Interviewer: The target is a bacterial anti-sigma factor antagonist, or possibly one domain of it: MKIKSRIDESIAILEIEGSLSSEEKLIFEKEINQYVEKKLNLVLDLSKVTFIDSTTLGSLVKYYSIYRKENKHILMASINRQIYDVFQLTGIAKQIQIFDSTQKAIDFIRGS

The starting design is a 71-residue minibinder: SDDDIDEVLGMEVKILKALEEYRRTGSPEALRKVIERMDKLIEKLEKNGDREEVEYLKERRKKLEEILESQ

The predicted pose of the binder on its target:
Amino acid sequence: MKIKSRIDESIAILEIEGSLSSEEKLIFEKEINQYVEKKLNLVLDLSKVTFIDSTTLGSLVKYYSIYRKENKHILMASINRQIYDVFQLTGIAKQIQIFDSTQKAIDFIRGS
Amino acid sequence: SDDDIDEVLGMEVKILKALEEYRRTGSPEALRKVIERMDKLIEKLEKNGDREEVEYLKERRKKLEEILESQ
């Protein structure tokens, strides 16, 4: 798993490549926790993510709860069809807004 | 409410976990667990009055039930 990060006017953008599986969970959480501590809105660019398991998704849902309670955003962008279909089947897509692109997620944060 | 959102999301993650077990094993018992967890979520959403989401999940549940009955 590879993560590239940048900050665009107080929005942290994480470009993730590979699998978000239980073996990668600690690395993923360490990276996100940096931006939680900085109180920055967070956009996850998932365009190069091939797989997300239930354990890692459970961790992500916890971060959604944290961000929501602090009136900050953590948003997903550019998930593939297979992941989106699973999110629809389970109902997750009804709870979490998923964006077609990183730029659309950024625009949402700035327009809200 | 924030607590309701967290509870619903937690239930949805549990459905995904059961679905992963079904995909790994092909077991009718594992598929029955997916359906069981969907039924608990549907019940919660009915109490919340989320009629559109209830109908959406019932449609998905029906497809899974048909698969179970074909086994």

Where does it sit?

Designer: On a mostly helical surface. Binder helix 1 covers the target's nonpolar L57, V61 and I92, reaching R68 at one end and S54 at the other, while helix 3 meets the target's stretch from Q88 to Q95. All structures and binding effects here are computed, not measured.

Interviewer: Take M38F, in helix 2, where methionine just grazes target L89.

Designer: It is predicted to weaken binding greatly. Phenylalanine finds no lasting target contact, and binder E12 loses its hydrogen bond to target Q95. The rigid ring may disturb how the binder's helices fit together.

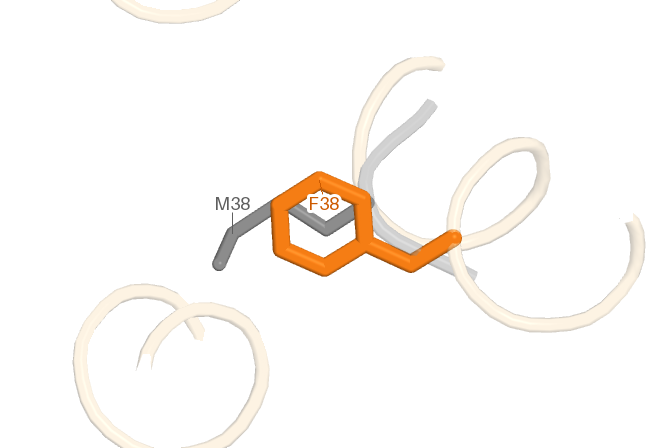
M38F, with the old binder overlaid on the new pose and no target residue near enough to draw; close-ups show old side chains gray, new ones orange and target residues blue. Here and below, any dashes link polar atoms that lie close in one sampled model; only those that persist from model to model count as bonds in the text.

Interviewer: What about L9I/E12I/I15L in helix 1? On the target, L9 touches V61, Q95 and I96, E12 lies along T90 to I92 and hydrogen-bonds to Q95, and I15 meets T90.

Designer: This mutant is expected to hurt badly. Both new isoleucines miss target Q95, and binder V13 loses target L57 and G58. Branching near the backbone may spoil the fit, though no single substitution can be blamed.

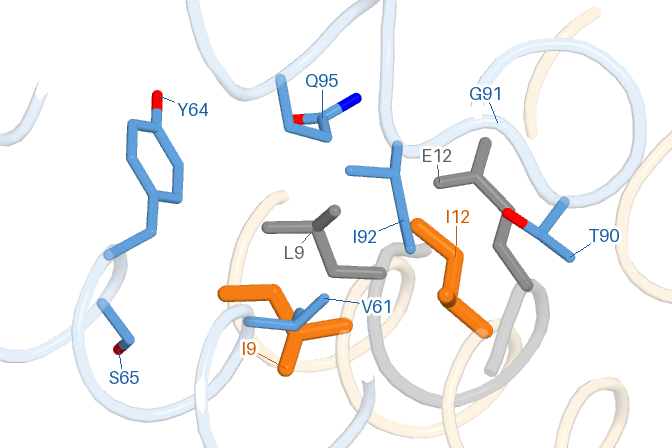
E12I and L9I near target V61, S65, I92 and Q95.

Interviewer: And V8T/K17A/R60K? The old residues respectively rest on target Q95, brush S54 and lean on L89.

Designer: The combination is predicted to strengthen binding and becomes the parent. All three keep the same partners, so the contacts don't explain the gain.

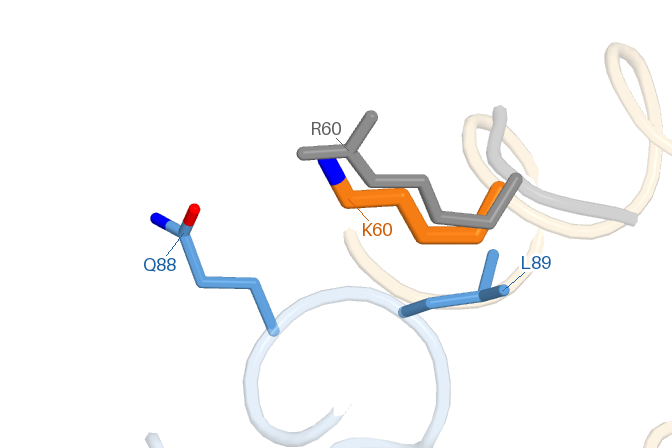
R60K beside target Q88 and L89.

Interviewer: E12M replaces the glutamate that touches target G91 and I92 and hydrogen-bonds to Q95. What happens?

Designer: It is predicted to be neutral, so the parent stays. Methionine touches all three without the hydrogen bond, suggesting that filling this space can stand in for the polar interaction.

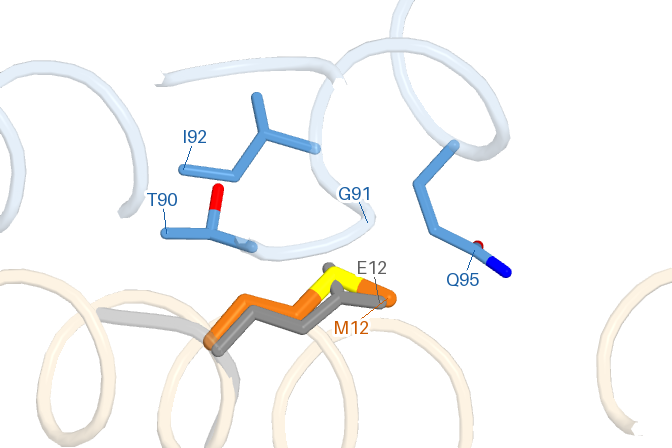
E12M among target T90, G91, I92 and Q95.

Interviewer: In helix 3, L64 rests against target L89. How does L64A fare?

Designer: That substitution is predicted to be deleterious. Alanine no longer reaches the target, probably leaving its nonpolar L89 less covered.

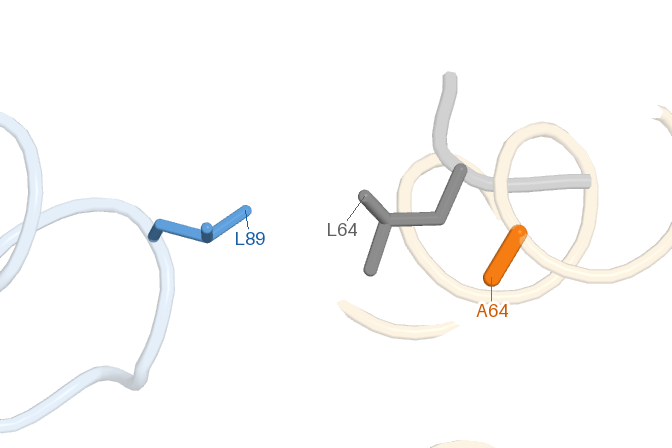
L64A beside target L89.

Interviewer: The binder's own L57, also in helix 3, only skims target L89, T90 and G91. What does L57M do?

Designer: It is expected to help, and is carried into the parent. Methionine settles against target T90, and binder M38 now sits against target L89. A longer, flexible side chain plausibly fills space that leucine leaves open.

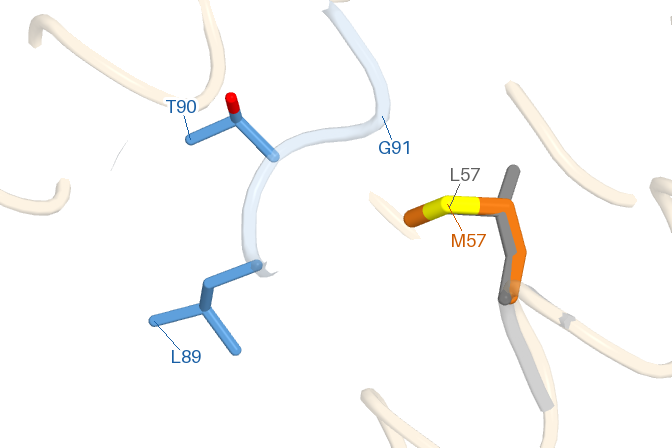
Binder L57M with target L89, T90 and G91.

Interviewer: With M38 now against target L89, what about M38H?

Designer: Histidine is predicted to weaken binding. The contact disappears, and as with phenylalanine, a ring seems a poor replacement for a pliable chain.

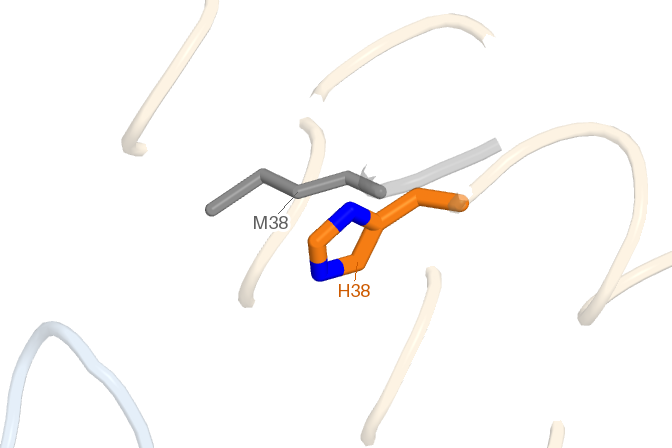
M38H, with the old binder overlaid on the new pose and no target residue within drawing range.

Interviewer: Consider I5E/E43A/Y56H. Binder I5 touches target R68, E43 has no stable target partner, and Y56 lies against target Q88 and K94, hydrogen-bonding to the Q88 backbone.

Designer: Together they are predicted to be strongly deleterious. E5 forms a salt bridge with target R68, and A43 stays uninvolved, but H56 holds none of tyrosine's contacts. That loss may contribute, although this mutant cannot separate the effects.

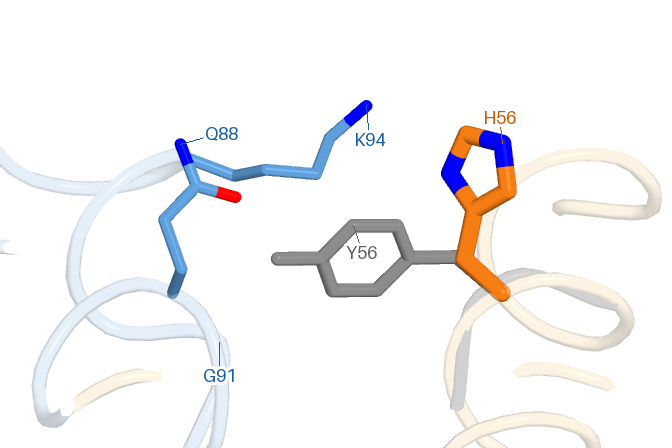
Y56H in the triple mutant, near target Q88, G91 and K94.

Interviewer: And Y56H alone, replacing that same partner of target Q88 and K94?

Designer: It is expected to hurt, though less than the triple. Histidine again loses the target, and binder E53 loses its hydrogen bond to target Q95. Tyrosine's length and hydroxyl probably secure this edge.

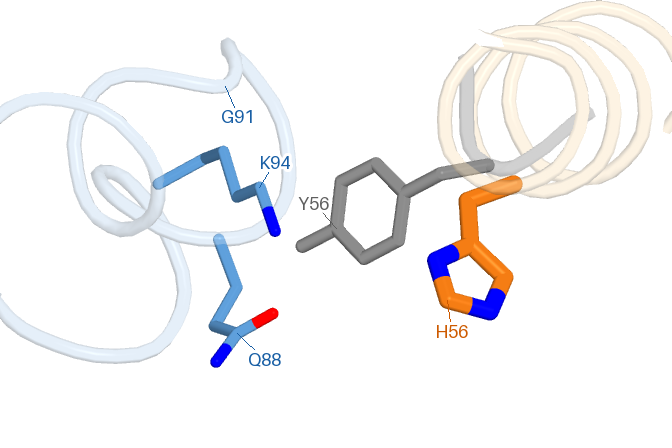
Y56H alone, near target Q88, G91 and K94.

Interviewer: What of A17K/K60D/L64S? A17 grazes target S54, while binder K60 and L64 both touch target L89.

Designer: The set is predicted to weaken binding sharply. Position 17 still grazes and D60 keeps its partner, but S64 makes no lasting contact. Short polar residues likely cover a leucine poorly, consistent with L64A.

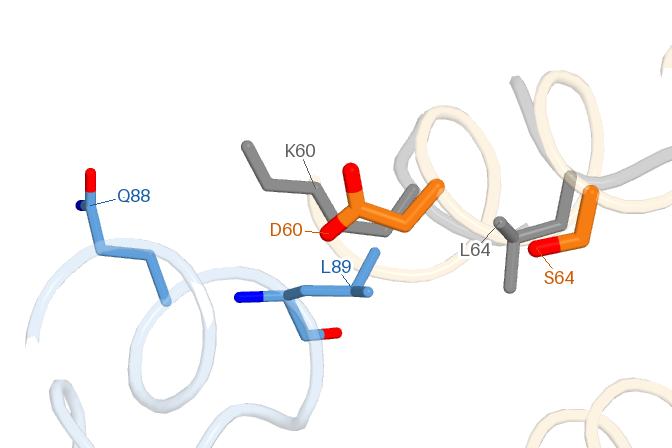
K60D and L64S beside target Q88 and L89.

Interviewer: How about D2P/I15M/E20Y? D2 forms a salt bridge with target R68, I15 touches target T90, and E20 meets target D53 and hydrogen-bonds to S54's side chain and backbone.

Designer: Those are expected to hurt severely. The binder cannot be placed reliably, so its new contacts are unknown. Removing polar anchors from both ends of helix 1 is one possible cause.

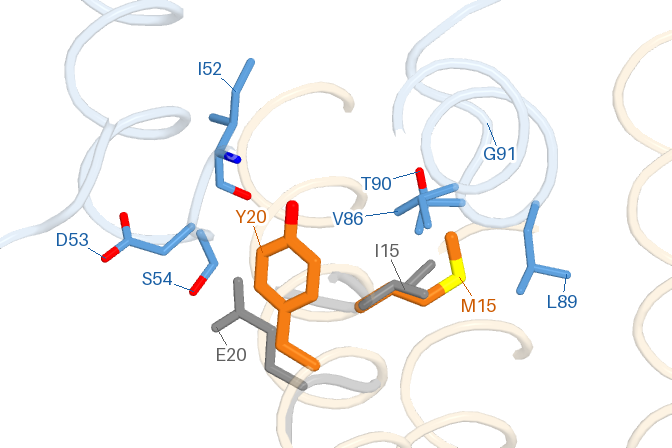
E20Y and I15M overlaid on the parent's pose, near target D53, S54 and T90.

Interviewer: And E12F/E52P/M57D? E12 contacts target G91, I92 and Q95, E52 has no regular target contact, and M57 rests on target T90.

Designer: This mutant is predicted to be highly deleterious. F12 keeps those neighbors and adds target T90, while D57 trades T90 for a salt bridge to target K94. Proline may distort helix 3, and aspartate may be costly in a partly buried spot.

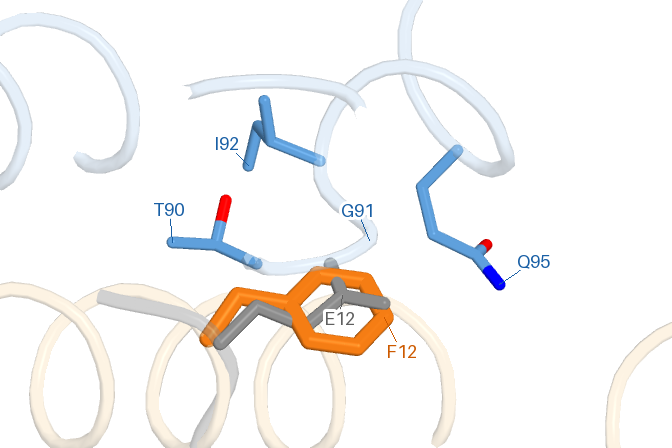
E12F among target T90, G91, I92 and Q95.

Interviewer: Then L9P/L16I/M57F. L9 touches target V61, Q95 and I96, L16 touches target S54, L57 and T90, and M57 shares T90.

Designer: These are predicted to weaken binding drastically. No trustworthy arrangement emerges. Proline lacks the backbone hydrogen that a helix needs and may disrupt helix 1, but its effect isn't isolated.

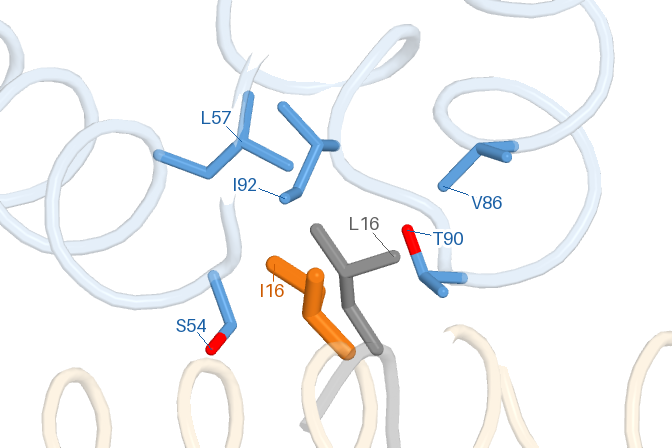
L16I near target S54, L57, V86, T90 and I92.

Interviewer: E12Q removes the charge beside target G91, I92 and Q95. Does that matter?

Designer: It is expected to make little difference, and E12 stays. Glutamine gives up target Q95 but hydrogen-bonds to the G91 backbone. As with methionine, the charge appears dispensable.

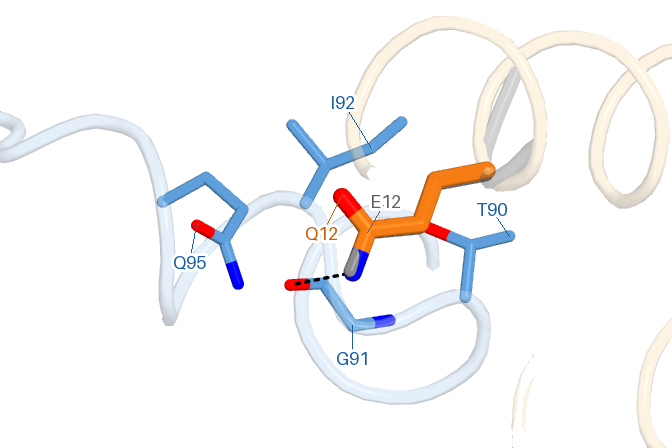
E12Q with target T90, G91, I92 and Q95.

Interviewer: What about L9Q, at the leucine lying against target V61, Q95 and I96?

Designer: On its own, it is predicted to be strongly deleterious. Glutamine keeps target V61 and Q95 but loses I96, and binder T8 and E53 both let go of Q95. Burying an amide in this largely nonpolar patch probably costs favorable interactions with water.

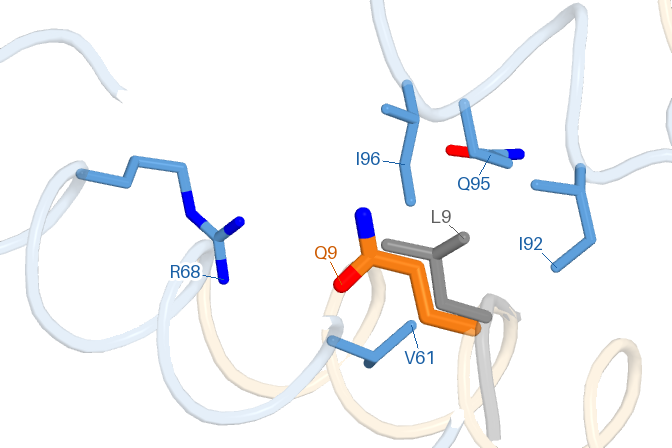
L9Q among target V61, I92, Q95 and I96.

Interviewer: L9R/E20Y/K60L changes that leucine, the glutamate bonded to target S54 and the lysine on target L89. The result?

Designer: The trio is expected to hurt greatly. Its placement is too uncertain to read contacts from. Arginine would put charge where even glutamine seems unwelcome, though the other substitutions may contribute.

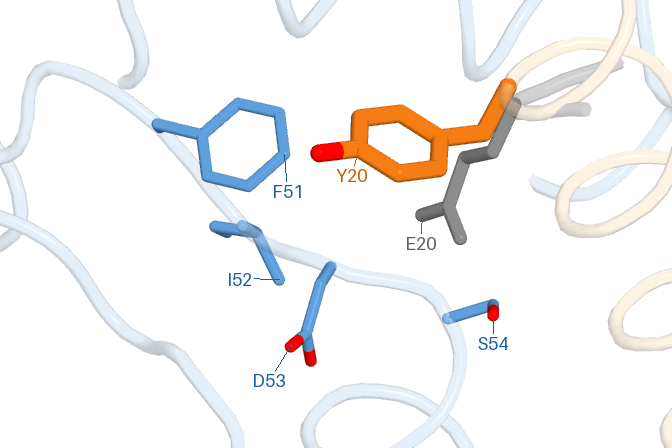
E20Y overlaid on the parent's pose, near target F51, I52, D53 and S54.

Interviewer: L16 sits against target S54, L57 and T90. What does L16Y bring?

Designer: It is predicted to be neutral and isn't kept. Tyrosine adds target V86, F87 and I92, plus a hydrogen bond to the I52 backbone. The cost of accommodating the ring may offset those extra contacts.

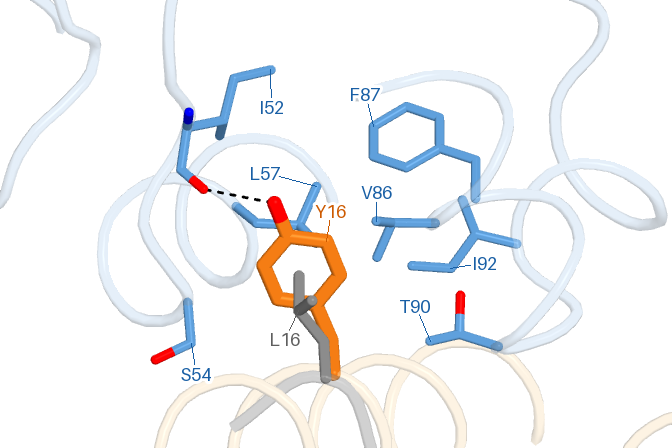
L16Y among target I52, S54, L57, V86, F87, T90 and I92.

Interviewer: And D6N/L19K/L64V? D6 hydrogen-bonds to target S65 and pairs with R68, and both leucines touch target L89.

Designer: This is predicted to weaken binding considerably, with no dependable model of the complex. Losing a salt bridge while thinning the nonpolar cover of target L89 could explain it.

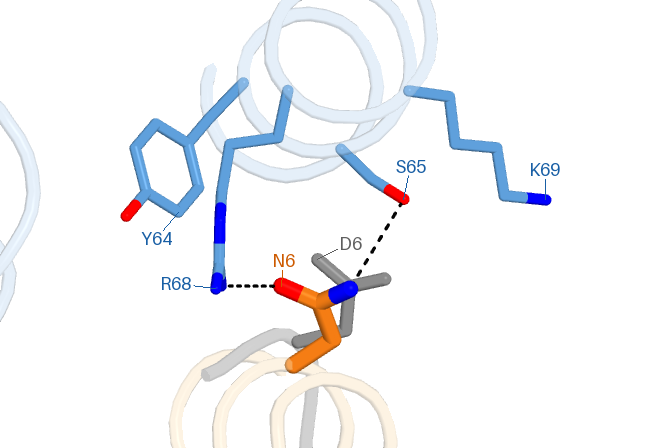
D6N near target Y64, S65, R68 and K69.

Interviewer: Which design comes out best overall?

Designer: The one carrying V8T/K17A/L57M/R60K, which has a confidently modelled interface and is predicted to bind far better than the start: SDDDIDETLGMEVKILAALEEYRRTGSPEALRKVIERMDKLIEKLEKNGDREEVEYMKEKRKKLEEILESQ

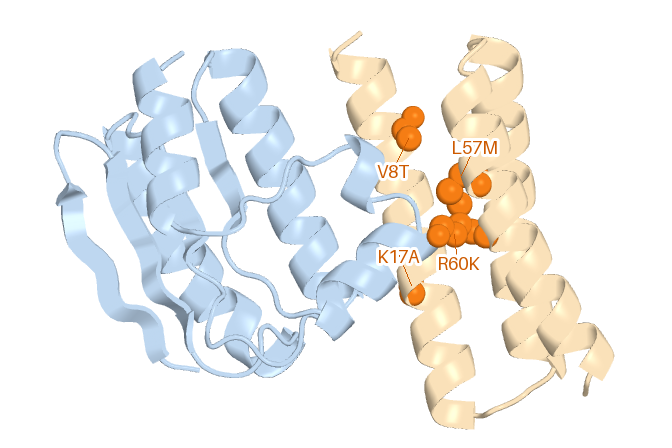
The final complex, with the target pale blue, the binder pale orange and side chains that differ from the start as orange spheres.

Interviewer: So what does this target want from a binder?

Designer: The predictions favor nonpolar cover in two places. One is binder L9, against target V61 and I96. The other surrounds target L89 and T90, with flexible methionines at binder positions 38 and 57 and a leucine's reach at 64. Beside that patch, they favor tyrosine at 56, hydrogen-bonded to the target's Q88 backbone.

The best design also keeps acidic D2 and D6 facing target R68, E20 bonded to target S54, and L19 on target L89, though these are only changed in combinations. Binder position 12 accepts glutamate, glutamine or methionine, and 16 accepts leucine or tyrosine, so more contacts need not mean stronger predicted binding.

The predictions disfavor a polar residue at 9, rings at 38, histidine at 56 and small side chains at 64. With less certainty, they also argue against prolines within the helices.